# Tuning a nanobody against DsrE

The target was the sulfur reduction protein DsrE from *Arenibacter*.

Target sequence: MKTTFLRTSILILTFILGGTINAQEKKTNHYAVMTTKIQQLKPITLASASLLEEDGDLFGSFETIIYGKEVTSLTDKKLMEPYLKMAKEAKVTLVVCKMALNKFQVSEKDIPKEFKVVPNAFTYYLQLQKKGVMGLSL

Starting nanobody (numbered sequentially, not by an antibody scheme): EVQLVESGGGQVETGGSLRLSCQASGSISSILVLAWFRQRPGKEREFVATIFIVLGYPTYGSSVKGRFTISRDNAKSTVYLQMNSLKPEDTAVYYCYARLDEGKSWGQGTQVTVSS

Here is the predicted structure of the unmutated complex.
Amino acid sequence: MKTTFLRTSILILTFILGGTINAQEKKTNHYAVMTTKIQQLKPITLASASLLEEDGDLFGSFETIIYGKEVTSLTDKKLMEPYLKMAKEAKVTLVVCKMALNKFQVSEKDIPKEFKVVPNAFTYYLQLQKKGVMGLSL
Amino acid sequence: EVQLVESGGGQVETGGSLRLSCQASGSISSILVLAWFRQRPGKEREFVATIFIVLGYPTYGSSVKGRFTISRDNAKSTVYLQMNSLKPEDTAVYYCYARLDEGKSWGQGTQVTVSS
């Protein structure tokens, strides 16, 4: 592991380069997945769980962005309850498209409060990719 | 608050098996993740196995994959680590770990010793 190599090298490194501090903010990994289908939430969340375990401290964020007609399913609290807990388990931020909510006549008050609402899922996804977020669109 | 109590550690010969148990108590509904970690002599604590409560998805460290199995008994609020084909390098203190809605909890640890 890089940490083990770092421990061994740090005892020597303090005298090699003459005072430059190479401590920098860790670059973390950021992920986003877009979907129109509620039934895909579990496999997407499983992907986050795998990356969370693989990355350890390098895991930054994982966002699942929901748009399309199935936003109407977000009002069913019994249906959504397991997905909300799965998301917490695997550190997934759930995101929903405001344009989709409006198109299908879903009020923000009627969906789980855990959802981050963004004006336009496509714009938001592209903005994330401009920041270096690794993305999939399903 | 969640309390974790491990049991099932002990001494076993190479190639043998042990089953560790971890009993959870307190605010059990706040548990998101249960896991096993271990600390081998002279080493830092390392990941062994995880199970996500609602997802049910188990993951394993590369050194134990195929030999160890994590499982859960929901009715008893207990997580298990079945350890098969044990090797001397599996000798360690094994810790139960819980990640909660807020915070984390560790057990006290149980010693596993694998002899030649």

All structures and binding outcomes here were computed, not measured.

## 1. F52→Y

In the starting design, the first parent, the binder's CDR2 residue F52 lay against target A49 and E89. F52→Y was predicted to leave binding essentially unchanged. Tyrosine kept both contacts, and its hydroxyl apparently added nothing useful.

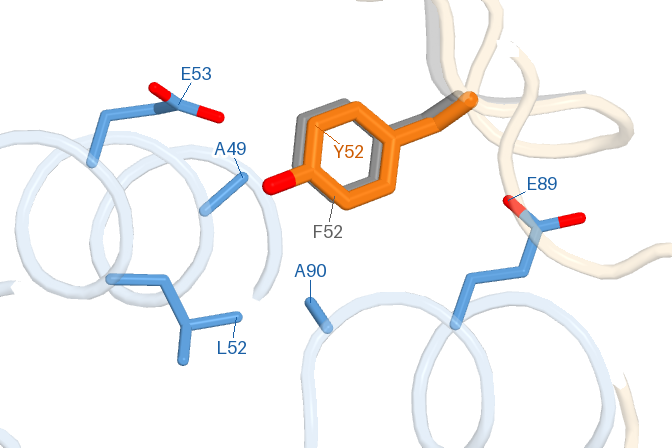
F52→Y near target A49, E53 and E89, with the old side chain gray, the new one orange and target residues blue. Dashes in these pictures mark polar contacts in a single prediction; the description keeps to bonds found in a majority of the models.

## 2. F52→Y and T59→V

F52→Y was paired with T59→V, replacing a CDR2 threonine that touched target E53. Predicted binding stayed about level. Y52 now hydrogen-bonded to E53 and V59 still touched it, but binder S29 lost its backbone hydrogen bond to target K85, perhaps offsetting the gain.

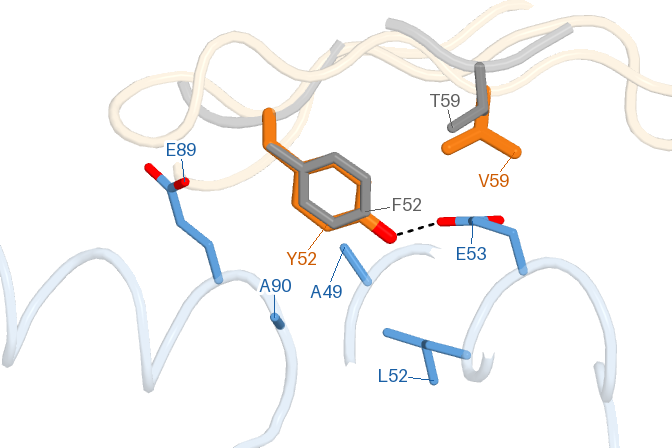
F52→Y and T59→V with target A49, E53 and E89.

## 3. T50→R and T59→V

Here T59→V accompanied T50→R, at a CDR2 position with no stable target contact. The pair made no appreciable difference to predicted binding. R50 formed a salt bridge with target E53, and binder I31 gained a backbone hydrogen bond to K85, while binder R99 stopped packing against K91. A new charge pair was evidently not enough here.

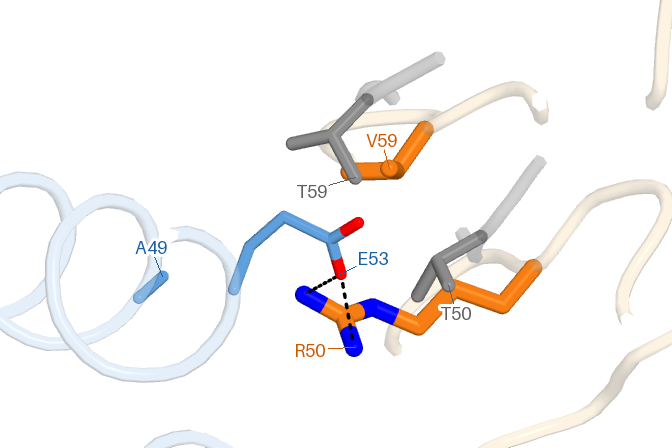
T50→R and T59→V with target A49 and E53.

## 4. L32→N and T50→K

L32→N replaced a CDR1 leucine resting against target K88 and E89, while T50→K changed the unengaged threonine. Together they were predicted to impair binding. N32 touched only E89, and K50, unlike arginine, found no steady partner. Leucine may better suit the hydrocarbon stems of K88 and E89, although neither substitution was tested alone.

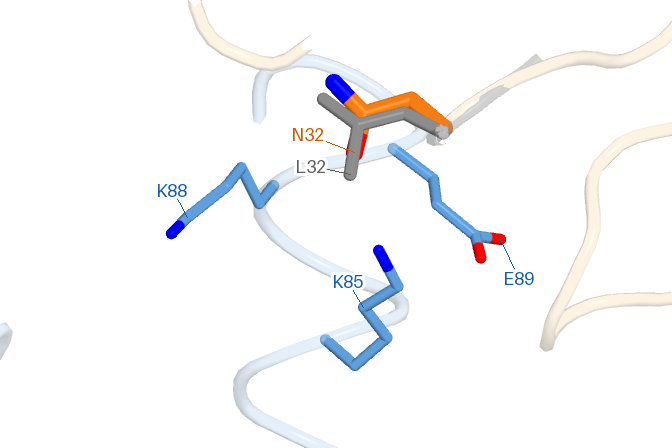
L32→N with target K85, K88 and E89.

## 5. I53→R

The binder's I53, in CDR2, made a backbone hydrogen bond to target E89. I53→R was predicted to impair binding. That bond disappeared, as did the contacts of binder S29 with target K85 and binder V54 with target P82. The arginine sat near K85, so repulsion between positive charges may have unsettled the loop.

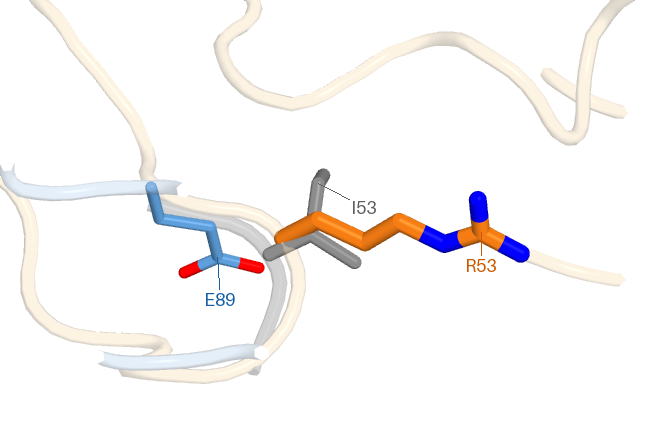
I53→R with target E89.

## 6. T50→R and F52→Y

This design combined T50→R, at the unengaged position, with F52→Y, against target A49 and E89. It was predicted to improve binding and became the parent. R50 formed a salt bridge with target E53, while Y52 preserved the ring's contacts. Since neither substitution had helped in earlier designs, the benefit probably depended on their combination.

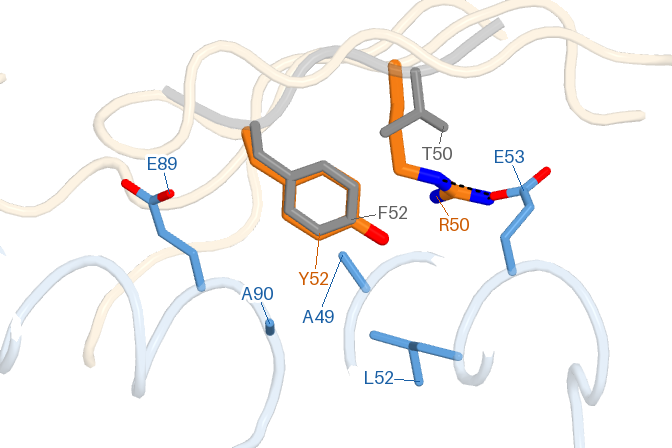
T50→R and F52→Y with target A49, E53 and E89.

## 7. L32→F and Y57→H

In the new parent, L32 touched target K85, K88 and E89, while Y57 in CDR2 lay against L46 and A49 and hydrogen-bonded to S50. L32→F with Y57→H was predicted to impair binding severely. No reliable complex emerged, so crowding by phenylalanine and poorer packing by the smaller histidine remained conjectures.

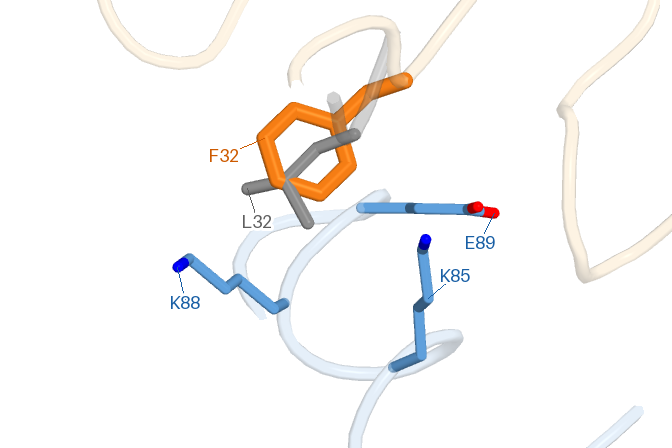
L32→F with target K85, K88 and E89.

## 8. L55→R and R99→K

L55→R replaced a CDR2 leucine nestled against target T45, L46 and M86, with a backbone hydrogen bond to E89. R99→K replaced a CDR3 arginine that bonded to the backbone of E89, near target K91. Predicted binding was greatly impaired, and the binder could not be placed with confidence. Putting a charge into a largely nonpolar patch was a plausible cause, though R99→K may have contributed.

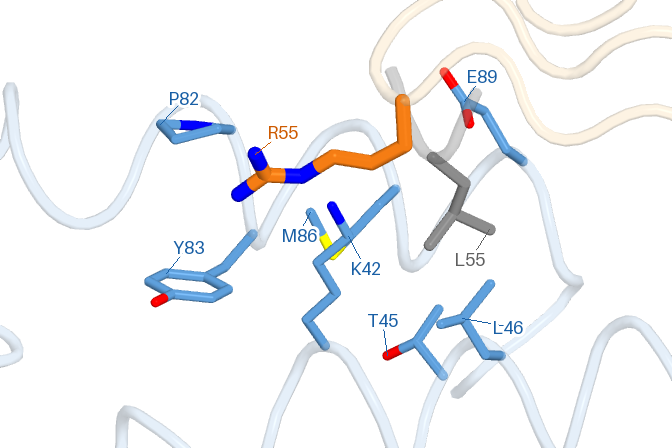
L55→R, laid onto the parent's pose, with target T45, L46, M86 and E89.

## 9. R50→Y and L55→I

R50→Y replaced the salt-bridge partner of target E53, and L55→I reshaped the side chain against T45, L46 and M86. The pair was predicted to impair binding sharply, leaving no trustworthy contacts to inspect. Tyrosine lacks arginine's charge and isoleucine branches closer to the backbone than leucine; either could have mattered.

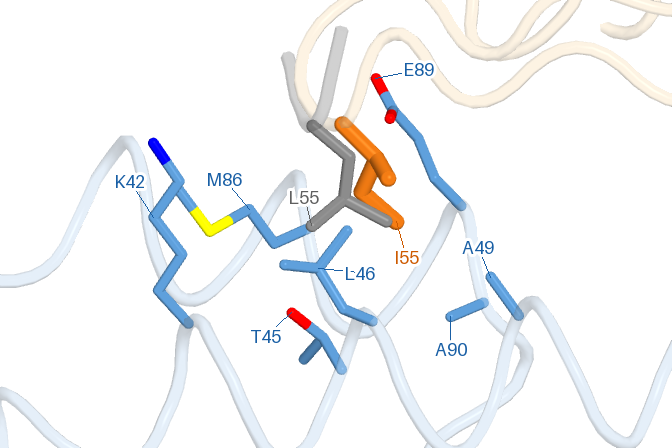
L55→I with target T45, L46, M86 and E89.

## 10. T59→V

In this parent, T59 both touched and hydrogen-bonded to target E53. On its own, T59→V was predicted to impair binding greatly. Valine kept the packing but had no hydroxyl for the bond. Any such cost seemed to depend on context: designs 2 and 3 had tolerated valine, and their parent lacked that bond.

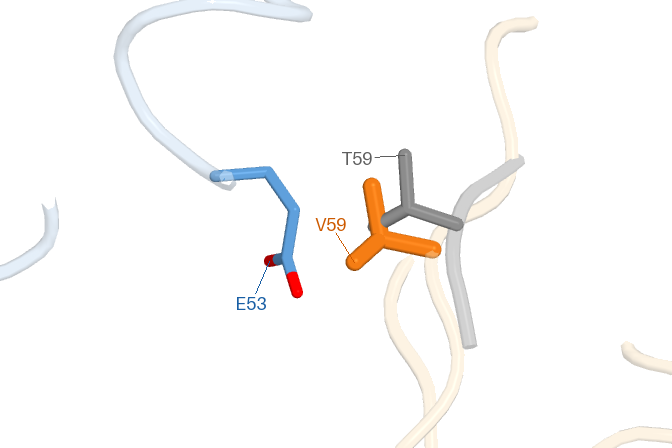
T59→V with target E53.

## 11. L32→F and R50→S

L32→F enlarged the side chain against target K85, K88 and E89, while R50→S shortened the one paired with E53. A large impairment of binding was predicted, with no dependable pose. Serine could not supply a salt bridge, and phenylalanine may have fitted poorly, but their effects could not be separated.

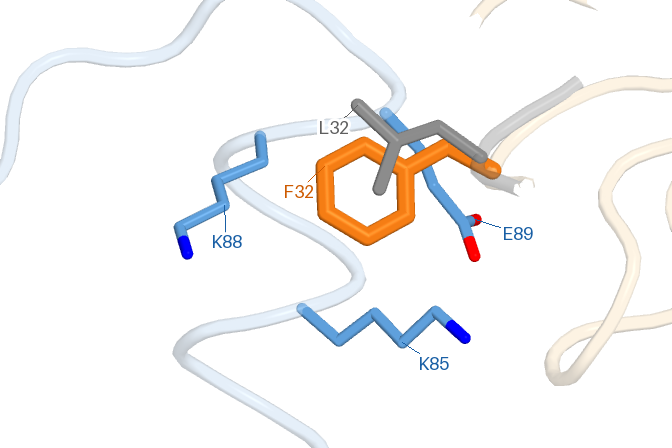
L32→F, laid onto the parent's pose, with target K85, K88 and E89.

## 12. I28→V and T59→V

T59→V again removed a hydroxyl bonded to target E53, this time alongside I28→V, at a CDR1 position without steady target contact. The design was predicted to improve binding and became the parent. V59 touched E53, V28 remained unengaged, and binder Y57 traded its hydrogen bond to target S50 for packing. Only I28→V distinguished this design from design 10, and the contacts did not explain the reversal. An indirect effect on loop shape was possible; the hydroxyl at 59 was evidently dispensable here.

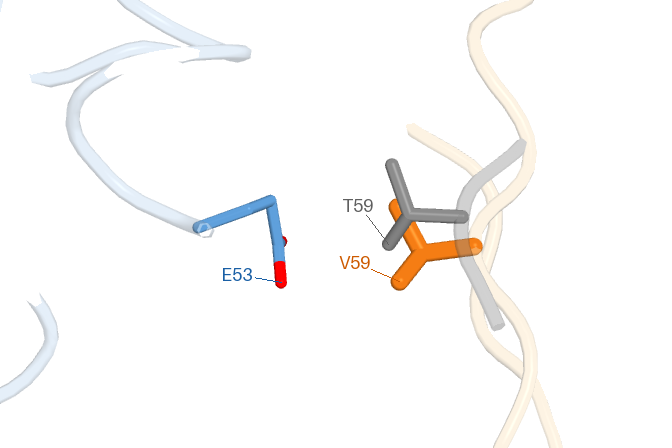
T59→V with target E53.

## 13. Y52→F and E102→D

The parent's Y52 lay against target A49, E53 and E89 and hydrogen-bonded to E53, whereas its E102, in CDR3, had no stable partner. Y52→F with E102→D was predicted to impair binding heavily. F52 lost contact with E53, binder Y57 no longer packed against S50, and D102 stayed unengaged. The missing hydroxyl was the likelier cause, though it was not isolated.

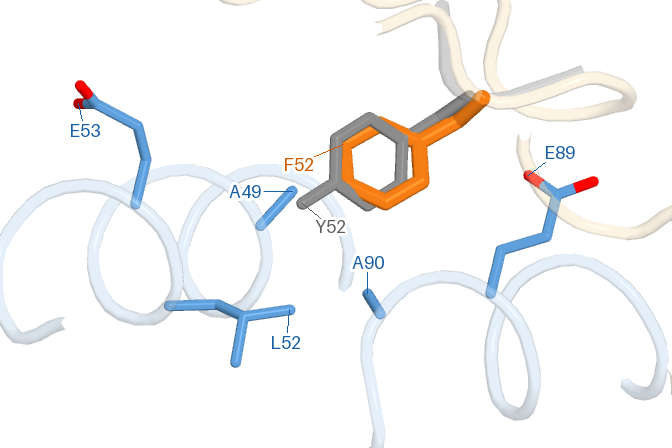
Y52→F with target A49, E53 and E89.

## 14. P58→I

P58→I replaced a CDR2 proline that made no lasting contact with the target. This substitution was predicted to improve binding and was carried into the parent. Isoleucine made no steady contact either, and binder I31 lost a backbone hydrogen bond to target K85, so contacts did not account for the gain. Removing proline's backbone constraint may have let its neighbors settle better.

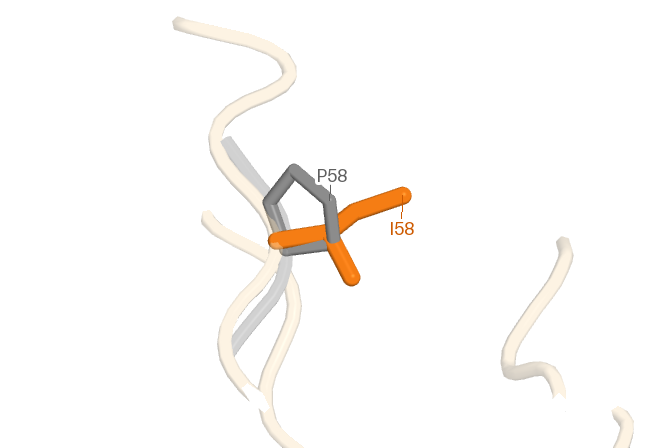
P58→I, with no target residue close enough to be drawn.

## 15. Y57→K and R99→Y

Y57→K removed the ring lying across target L46, A49 and S50, and R99→Y replaced the arginine bonded to the backbone of E89. The combination was predicted to impair binding. K57 touched A49 and hydrogen-bonded to S50 but lost L46, while Y99 only grazed target K88 and K91. Both reduced nonpolar packing and the lost E89 bond could have contributed.

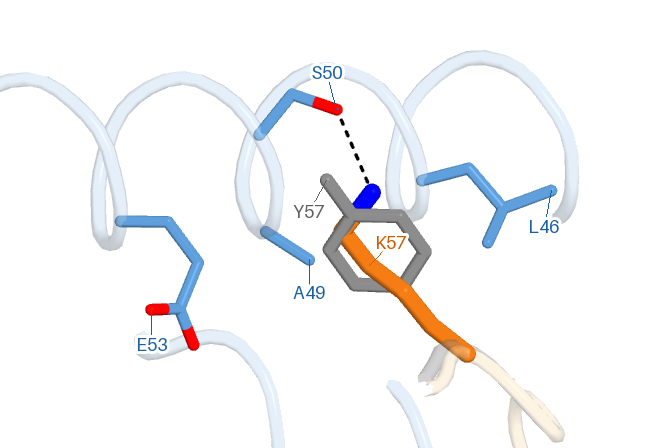
Y57→K with target L46, A49, S50 and E53.

## 16. L32→N and Y52→F

L32→N changed the leucine against target K88 and E89, and Y52→F removed the hydroxyl bonded to E53. Predicted binding was strongly impaired. N32 lost K88, as in design 4. F52 touched target A49, L52, E53 and E89 but could not form the hydrogen bond, suggesting that its added packing did not make up for these losses.

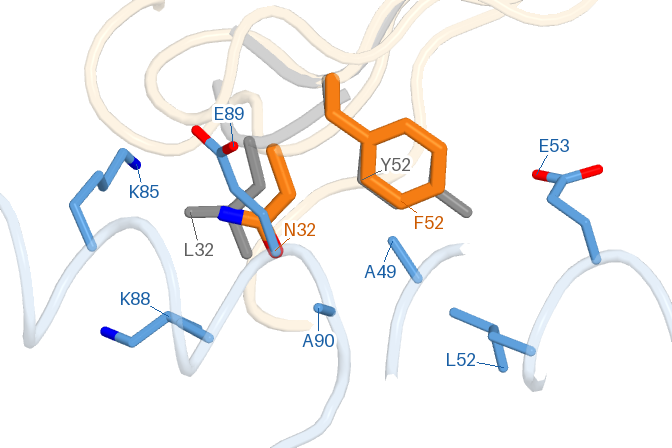
L32→N and Y52→F with target A49, L52, E53, K88 and E89.

## The best design and what the target wants

Design 14 was the best overall. It carried I28→V, T50→R, F52→Y, P58→I and T59→V, which together were predicted to improve binding greatly over the start, with a confidently modelled interface.

Final sequence: EVQLVESGGGQVETGGSLRLSCQASGSVSSILVLAWFRQRPGKEREFVARIYIVLGYIVYGSSVKGRFTISRDNAKSTVYLQMNSLKPEDTAVYYCYARLDEGKSWGQGTQVTVSS

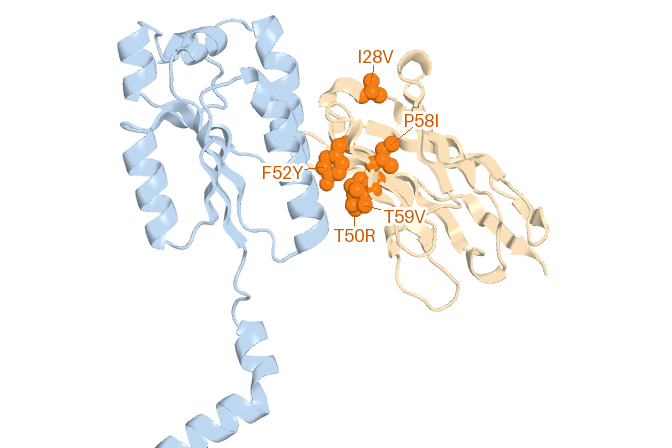
The final complex, with the target pale blue, the binder pale orange and side chains that differ from the start as orange spheres.

The predictions favored an interface carried mainly by CDR2, with nonpolar and aromatic side chains against the target's helices. Binder V54 and L55 covered the patch around target L46, P82 and M86, and Y57 spanned L46, A49 and S50. Target E89 anchored the loop through backbone hydrogen bonds with binder residues 53 to 55.

At target E53, the favored partners were arginine at binder position 50, for a salt bridge, and tyrosine at 52, for a hydrogen bond. Outside CDR2, the best design retained leucine at 32 against target K88 and E89, arginine at 99 bonded to the E89 backbone, and aspartate at 101 paired with K88. Isoleucine at 58 apparently helped indirectly, and valine at 59 was favored only alongside valine at 28.

The predictions disfavored arginine at binder position 53, near target K85. They also disfavored designs that replaced the binder's L32, L55, Y57 or R99, or gave up R50 or Y52, although that evidence came entirely from paired substitutions.